# Nanobody swaps against a surface-adhesin protein E-like target

The target is a surface-adhesin protein E-like domain-containing protein from Burkholderiaceae.

Target sequence: MKKFFLLSILLFLAAQPAFAKWVFISKDGQGNSYFYEDTKVVKDPASDLVSSWQMISYVEQMTAPNGQAVYSVLQDISYFCRPGFESYKQFYIGYYSGIDGGGVPVESEDTRNSNWERVIPDTMSELLFDFFCKKI

Starting nanobody, numbered sequentially along the chain: EVQLVESGGGLVQPGRSLTLSCAASGSSISNDMMGWYRQAPGKQRELVAAIPVSSTKYADSVKGRFTISRDNAKNSIYLQMNSLRPEDTALYYCARLSALGYMAQYWGQGTQVTVSS

Computed backbone of the complex, before any changes:
């Protein structure tokens, strides 16, 4: 009983969830900052997919689809890395009242039925595609 | 830098159609995500339609009735509104959206649409 209790305590302490670590990717032309969660990147070479959680932290207050004030969004995005078919799809978006995914979620949407979007040259979608498909 | 001017609003009877226009000046919107928001009396501003690079998004309440489109030669976007209902009565705003999120960054002044019998 003492050994199992101590082991349970140690497992709890050792298994306490790590706080999400947002790793910086880039800024856009308006100064908004783009991040990803490095412990949750899923690469599947058999399907040419890279999936990640991404966060945008805005320098100015933004407006969510429901009209509420937003300073950051969290998104679950997959990239299809196959040459000639470069695309991305959002599966989830959460809108947050604070920067860096902080504050309270003011709106969220399950976007699993969304369309795949083509990567467009010289846009943030290309920068992020190159980061996930080519750099990491 | 970008200026957005909405037009085409008005008073119409239920079941009729209107086309809203949004002309941009100061910079090109041809590669921008653009959208239409509306604000009904006593309600929060809400996204109605967005035109991303390769596909469109609509609020559930307008799917099948409203169509957003882009004309890059005129640096403009449009909202075709068919089968209008009294609950579509609102001030309609053109907006330039952030890259991957559907977040408004710049607004026009709005154009009023009133649907009443």
């Amino acid at each position: 009983m003492k050994k199992f209790f101590l082991l349970s305590i140690l497992l709890f302490l050792a298994a306490q969830p790590a706080f999400a670590k947002w790793v910086f990717i880039s800024k856009d032309g308006q100064g908004n900052s783009y991040f990803y969660e490095d412990t949750k990147v899923v690469k599947d070479p058999a399907s040419d997919l890279v999936s990640s959680w991404q966060m945008i932290s805005y320098v100015e207050q933004m407006t969510a689809p429901n009209g509420q004030a937003v300073y950051s969004v969290l998104q679950d995005i997959s990239y299809f890395c196959r040459p000639g078919f470069e695309s991305y799809k959002q599966f989830y978006i959460g809108y947050y009242s604070g920067i860096d995914g902080g504050g309270v979620p003011v709106e969220s949407e399950d976007t699993r039925n969304s369309n795949w979007e083509r990567v467009i040259p010289d846009t943030m979608s290309e920068l992020l595609f190159d980061f996930f498909c080519k750099k990491i | 830098e970008v200026q957005l001017v909405e037009s085409g609003g008005g008073l119409v009877q239920p079941g009729r159609s209107l086309t809203l226009s949004c002309a941009a000046s100061g910079s090109s919107i041809s590669n921008d995500m653009m959208g239409w928001y509306r604000q009904a009396p006593g309600k929060q501003r809400e996204l109605v339609a967005a035109i991303p690079v390769s596909s469109t998004k609509y609020a559930d309440s307008v799917k099948g009735r409203f169509t957003i489109s882009r004309d890059n030669a005129k640096n403009s976007i449009y909202l075709q509104m068919n089968s209008l209902r009294p609950e579509d009565t609102a001030l309609y705003y053109c907006a330039r959206l952030s890259a991957l999120g559907y977040m408004a960054q710049y607004w026009g002044q709005g154009t009023q649409v009133t649907v009443s019998s």

All structures and binding effects here are computed predictions, and none was measured.

## Design 1: P52S

Problem: The starting nanobody is the baseline. What does P52S, in CDR2, do to it?

Solution: Predicted affinity rises. Pro52 only grazes the target's Glu117, whereas serine hydrogen-bonds to it, so a hydroxyl probably suits this acidic neighbour. Elsewhere, the binder's Gln105 gains a hydrogen bond to target Gln30, although some contacts lapse, including Ser98's bond to target Tyr58. P52S is carried into the new baseline.

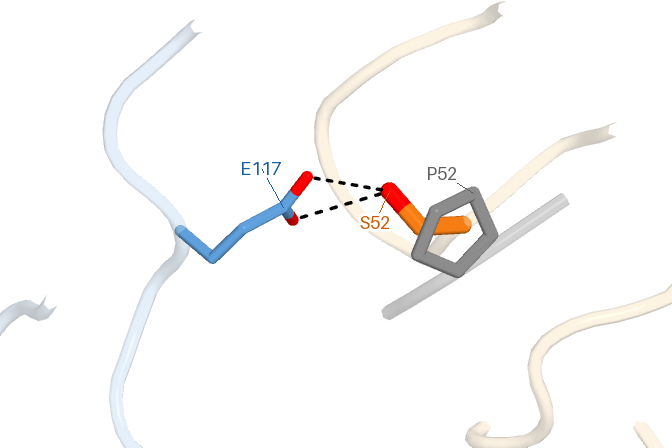
P52S beside target Glu117, with the old side chain gray, the new one orange and the target's residues blue. Each close-up shows one of several predicted models, with close polar atoms joined by dashes; the text follows the consensus of the predictions, so the two can differ.

## Design 2: L100W and M103Y

Problem: L100W and M103Y put aromatic rings into CDR3. How does the design fare?

Solution: It is far less likely to bind, by the model. In the baseline, Leu100 rests against target Tyr88, and Met103 nestles among target Tyr58, Met62, Thr63, Val70, Val73 and Tyr95. The variant cannot be placed reliably, so crowding by the rings is only a guess. The baseline stands.

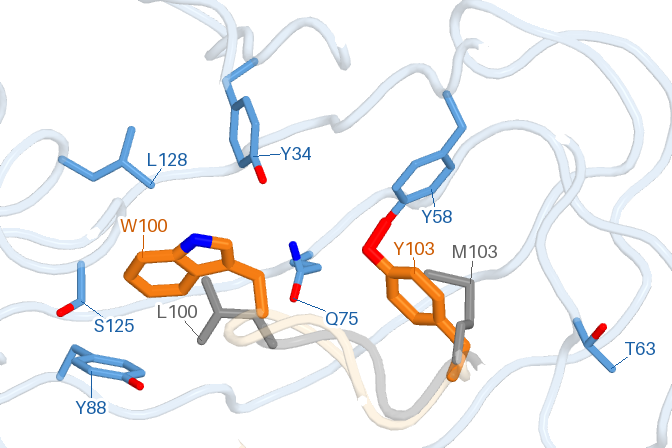
L100W and M103Y with target residues including Tyr58, Thr63, Tyr88 and Leu128.

## Design 3: S52R and M103Y

Problem: What happens when S52R in CDR2 accompanies M103Y in CDR3?

Solution: The pair is predicted to impair binding. Arg52 lies against target Glu117 but, despite its opposite charge, does not replace serine's hydrogen bond. Tyr103 keeps target Tyr58 and Met62 while losing the rest of methionine's pocket, which suggests that a rigid ring fits poorly there. Neither swap is kept.

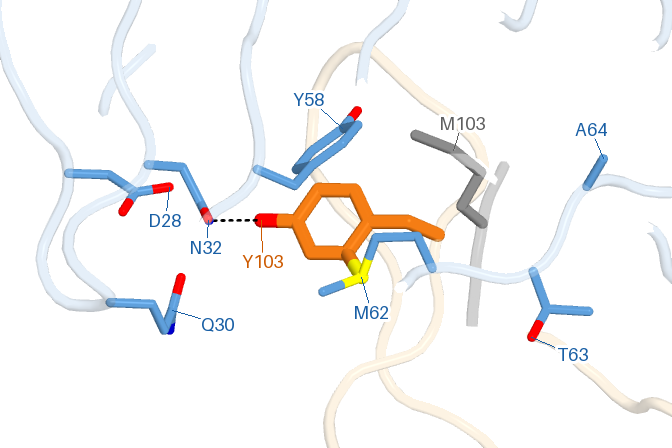
M103Y near target Tyr58, Met62, Thr63 and Ala64.

## Design 4: K57Y and L100Q

Problem: K57Y makes a CDR2 position aromatic, and L100Q makes a CDR3 position polar. What follows?

Solution: Predicted affinity falls sharply, and the baseline stays. Lys57 forms a salt bridge with target Glu109, and Leu100 offers target Tyr88 a nonpolar surface. The swaps remove the charge and much of that nonpolar character, a plausible cause, but no dependable complex emerges to confirm it.

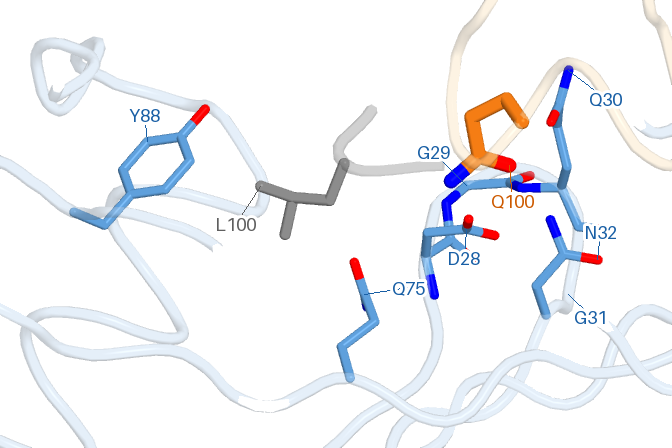
L100Q laid onto the baseline's pose, with target residues including Asn32, Gln75 and Tyr88.

## Design 5: V53L and K57F

Problem: V53L and K57F both add hydrophobic surface to CDR2. Which way does the prediction move?

Solution: By the model, binding becomes much less likely. Val53 only skims target Glu117, Arg118 and Ile120, and what leucine does there is unclear because the variant's placement is uncertain. Phe57 cannot form a salt bridge with target Glu109, which may contribute. Both swaps are dropped.

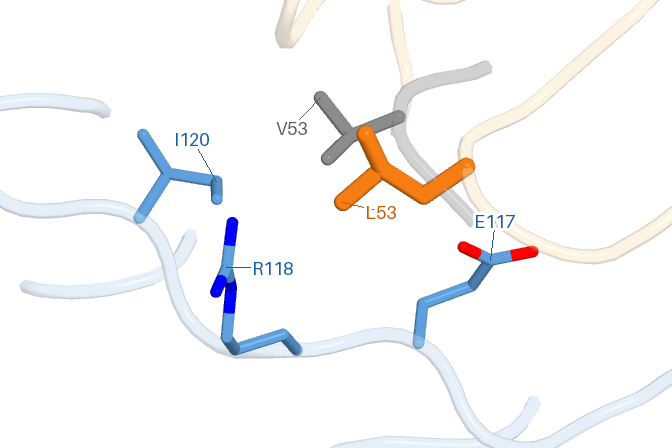
V53L beside target Glu117, Arg118 and Ile120.

## Design 6: K57R and M103L

Problem: What is the effect of K57R in CDR2 together with M103L in CDR3?

Solution: These swaps are predicted to improve binding. Arg57 preserves the salt bridge to target Glu109. Leu103 occupies much the same hydrophobic pocket as methionine, trading target Thr63 for Ala64. The binder's Tyr37 gains a hydrogen bond to that alanine's backbone, Leu100 reaches target Ile56, and Gln105 switches its hydrogen bond from target Gln30 to Glu60.

Keeping the chemistry while adjusting the shape may refine the fit, though neither swap can be credited alone. Both join the baseline.

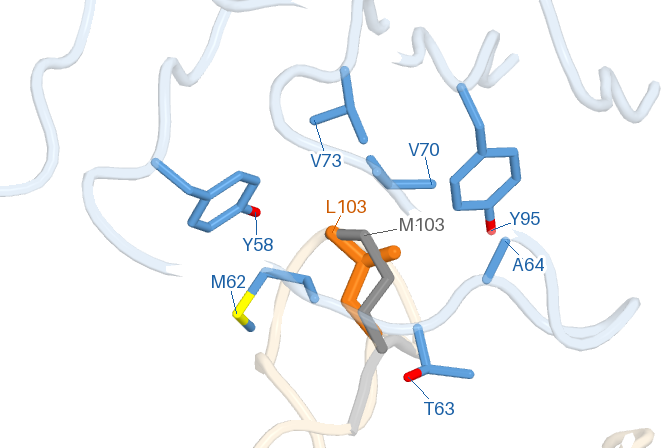
M103L among target Tyr58, Met62, Thr63, Ala64, Val70, Val73 and Tyr95.

## Design 7: G101N and Y106V

Problem: In CDR3, G101N adds a side chain and Y106V shrinks one. What is the result?

Solution: Predicted affinity rises greatly. Gly101 offers a backbone hydrogen bond to target Tyr95, whereas Asn101 hydrogen-bonds to target Tyr58 and leans on Ile93. Val106 gives up tyrosine's bond to target Gln30 and finds no lasting partner.

The binder's Ser98 regains its bond to target Tyr58 and Ala99 meets target Met124, while the contacts just gained by Tyr37, Leu100 and Gln105 disappear. CDR3 may settle better around the target's Tyr58, with either swap contributing. Both enter the baseline.

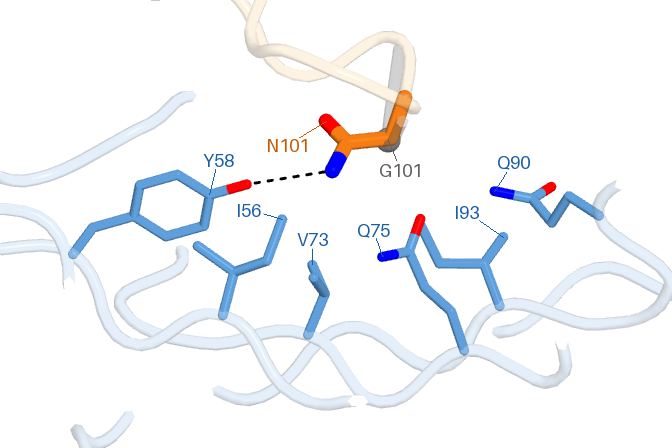
G101N with target Ile56, Tyr58, Val73, Gln75, Gln90 and Ile93.

## Design 8: R57Y and L100F

Problem: How do the aromatic swaps R57Y in CDR2 and L100F in CDR3 compare with the baseline?

Solution: They are predicted to impair binding severely and are not kept. Tyr57 loses the salt bridge to target Glu109 with nothing stable in its place. Phe100 retains leucine's target neighbours Tyr88, Ser125 and Leu128 and adds Tyr34, Ile77 and Met124, but the binder's Ala99 loses Met124. Touching more residues need not mean fitting better.

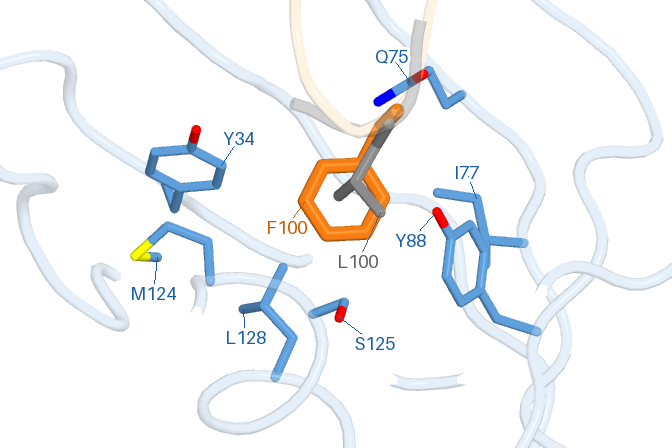
L100F among target Tyr34, Ile77, Tyr88, Met124, Ser125 and Leu128.

## Design 9: R57H and N101F

Problem: What comes of pairing R57H in CDR2 with N101F in CDR3?

Solution: The model makes this design far less likely to bind. Histidine, shorter than arginine and mostly neutral, scarcely reaches target Glu109. Phe101 spreads over target Ile56, Val73, Gln75 and Ile93 and bonds to Tyr95 through its backbone, but lacks asparagine's bond to Tyr58. The lost polar links probably outweigh the added packing. The baseline is unchanged.

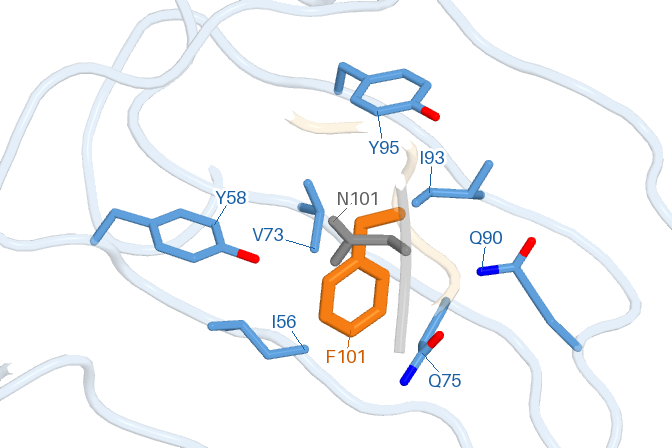
N101F near target Ile56, Tyr58, Val73, Gln75, Ile93 and Tyr95.

## Design 10: S54A and S98T

Problem: S54A removes a hydroxyl in CDR2, and S98T adds a methyl group in CDR3. What is their effect?

Solution: Predicted affinity falls steeply. Ala54 still touches target Glu117 but loses serine's hydrogen bonds to it and to the Arg118 backbone. Thr98 merely brushes target Tyr58 and Met62, without serine's bond to Tyr58, perhaps because branching misplaces the hydroxyl. Contacts at the binder's Val53, Ala99 and Leu100 also slip. Both serines stay.

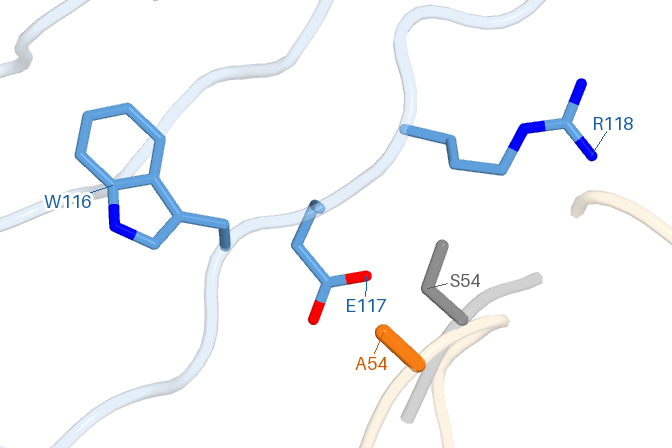
S54A beside target Trp116, Glu117 and Arg118.

## Design 11: N101Q and Q105S

Problem: Within CDR3, N101Q lengthens one polar side chain and Q105S shortens another. How does this rank?

Solution: The design is less likely to bind, by the model, and is set aside. Gln101 hydrogen-bonds to target Gln75 and, through its backbone, Tyr95, but no longer to Tyr58. Ser105 keeps glutamine's contact with target Met62. The longer amide may overshoot its partner, though the binder's Asn31 and Val53 also part from target Ile120.

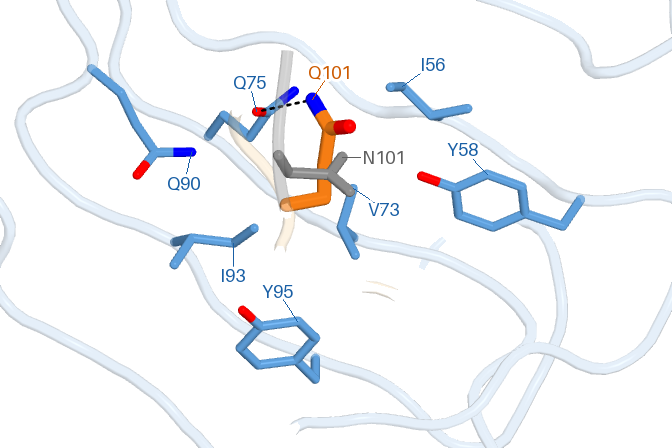
N101Q with target Ile56, Tyr58, Gln75, Ile93 and Tyr95.

## Design 12: N31T and N101S

Problem: N31T in CDR1 and N101S in CDR3 exchange amides for hydroxyls. What happens?

Solution: Predicted affinity falls. Thr31 touches target Ile120 just as asparagine does. Ser101 keeps the hydrogen bond to target Tyr58 but loses Ile93, while the binder's Ala99 and Leu100 lose target Met124 and Ser125, respectively. The hydrogen bond may therefore be only part of what Asn101 supplies. The baseline holds.

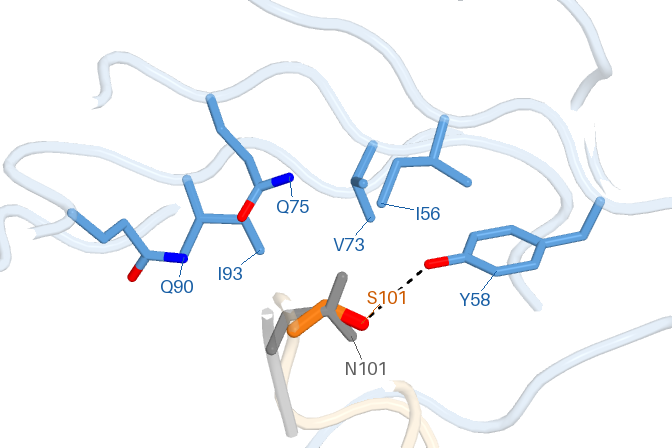
N101S near target Ile56, Tyr58, Gln75 and Ile93.

## Design 13: R57H and A99I

Problem: What if R57H in CDR2 comes with A99I, a larger hydrophobic residue in CDR3?

Solution: The combination is predicted to impair binding greatly and is discarded. His57 has no persistent contact in place of the bridge to target Glu109. Ile99 exchanges target Met124 for Ile120, Thr123, Ser125 and a backbone hydrogen bond to Tyr88. Meanwhile, the binder's Ser98 leaves target Tyr58 and Ala104 loses its backbone bond to target Thr63, suggesting that CDR3 shifts.

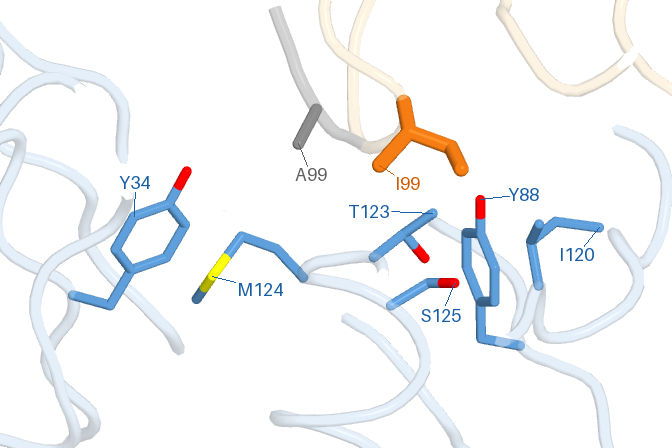
A99I among target Tyr88, Ile120, Thr123, Met124 and Ser125.

## Design 14: V53R and L100F

Problem: How does the baseline respond to V53R in CDR2 plus L100F in CDR3?

Solution: There is a large fall in predicted affinity. Arg53 meets target Ile120 as valine does, and Phe100 adds target Tyr34 and Met124. However, the binder's Ser54, Ser98 and Ala99 lose contacts with target Arg118, Tyr58 and Met124, respectively. In both L100F designs the ring reaches Met124 as Ala99 loses it, hinting at crowding, though neither isolates the swap. Nothing is carried forward.

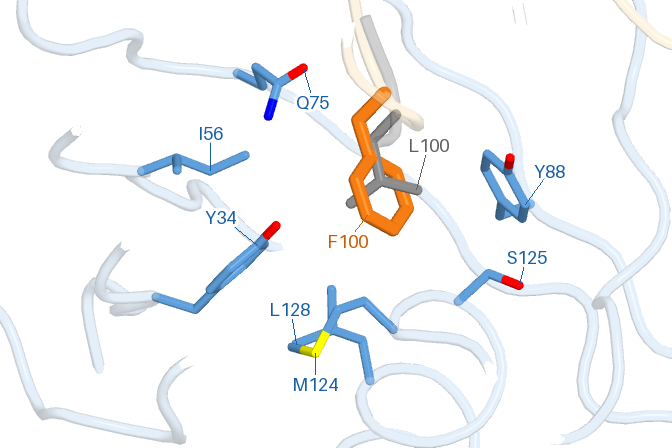
L100F with target Tyr34, Tyr88, Met124, Ser125 and Leu128.

## Design 15: L100S

Problem: What does L100S, a small polar replacement in CDR3, do on its own?

Solution: It makes the nanobody much less likely to bind, by the model. The backbone hydrogen bond to target Gln90 survives, but leucine's packing against target Tyr88, Ser125 and Leu128 vanishes. The binder's Ser54 and Ser98 also lose their bonds to target Arg118 and Tyr58. This lone swap points to leucine's side chain as an anchor that may steady other contacts. Leu100 stays.

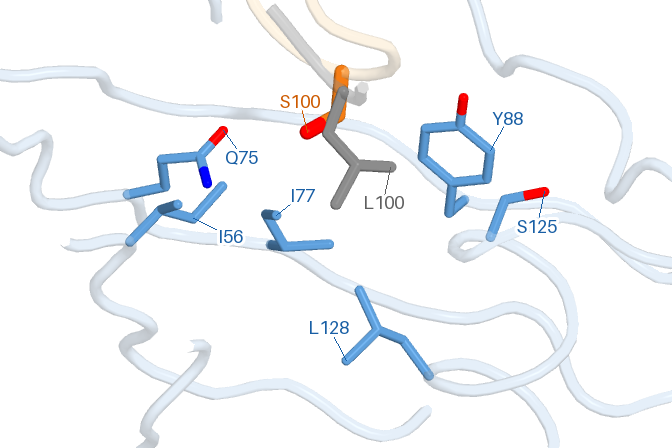
L100S near target Ile77, Tyr88, Ser125 and Leu128.

## Design 16: S98G and A104R

Problem: In CDR3, S98G removes a side chain and A104R adds a charge. What is the outcome?

Solution: Predicted affinity falls far below the baseline, which is retained. Ser98 hydrogen-bonds to target Tyr58, and Ala104 pairs backbone to backbone with target Thr63. Glycine may loosen the loop and arginine may be hard to accommodate, but the modelled complex is too uncertain to tell.

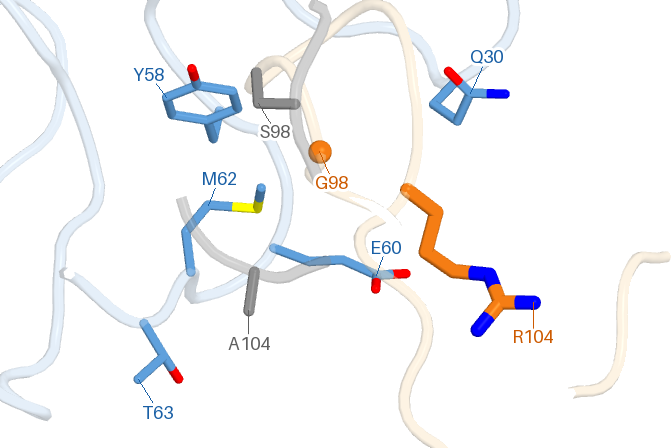
S98G and A104R laid onto the baseline's pose, with target Gln30, Tyr58, Glu60, Met62 and Thr63.

## Design 17: N101W and Q105F

Problem: N101W and Q105F turn two CDR3 amides into aromatics. How does the prediction change?

Solution: The swaps are predicted to impair binding heavily. Trp101 contacts target Ile56, Gln75 and Ile93 and makes a backbone bond to Tyr95, but forfeits the bond to Tyr58. Phe105 lies against target Met62 as glutamine does. The binder's Ser54, Ser98 and Ala99 lose contacts too, so the added bulk may unsettle the loops. Neither swap is adopted.

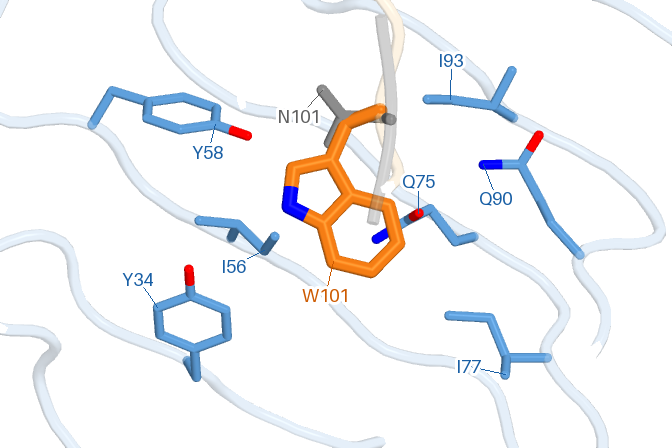
N101W among target Ile56, Tyr58, Gln75 and Ile93.

## Design 18: Y102I and A104N

Problem: What do Y102I and A104N, both in CDR3, do together?

Solution: By the model, the design is far less likely to bind, so the baseline remains. Tyr102 makes only glancing contact with target Thr63 and Pro65, and Ala104 bonds to that threonine through backbone atoms that asparagine also has. The variant has no trustworthy placement, and these contacts do not explain the drop.

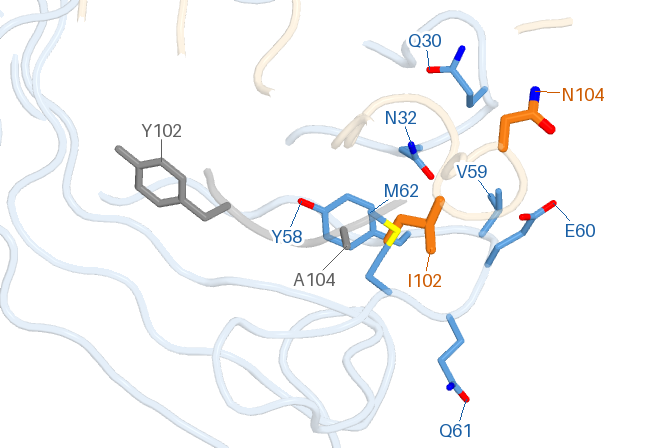
Y102I and A104N laid onto the baseline's pose, with target residues including Tyr58, Glu60 and Met62.

## The best design

Design 7 ranks highest, with predicted affinity far above the start. It carries P52S, K57R, G101N, M103L and Y106V.

Final sequence: EVQLVESGGGLVQPGRSLTLSCAASGSSISNDMMGWYRQAPGKQRELVAAISVSSTRYADSVKGRFTISRDNAKNSIYLQMNSLRPEDTALYYCARLSALNYLAQVWGQGTQVTVSS

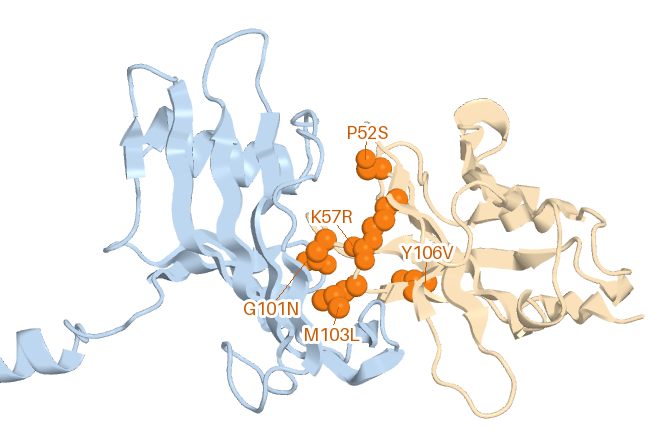
The final complex, with the target pale blue, the binder pale orange and side chains that differ from the start as orange spheres.

## What this target wants from a binder

In CDR3, the predictions favor medium-sized aliphatic side chains: Leu100 against target Tyr88, Ser125 and Leu128, and Leu103 in the pocket lined by target Tyr58, Met62, Ala64, Val70, Val73 and Tyr95. They also favor compact polar residues, Ser98 and Asn101, that hydrogen-bond to target Tyr58, with small alanines at binder positions 99 and 104.

In CDR2, they favor serines at 52, 54 and 55 around target Glu117, and a long, positively charged side chain at 57 facing target Glu109. The framework's Tyr37, Arg45, Leu47 and Trp107, never varied here, hold the target's Thr63 to Gly67 stretch through packing and hydrogen bonds to its backbone.

The predictions disfavor designs that lose the charge at binder position 57, make 100 polar, or put aromatic rings at 100, 101 or 103. Only P52S and L100S are tested alone, so the other preferences are inferences from paired swaps and modelled contacts.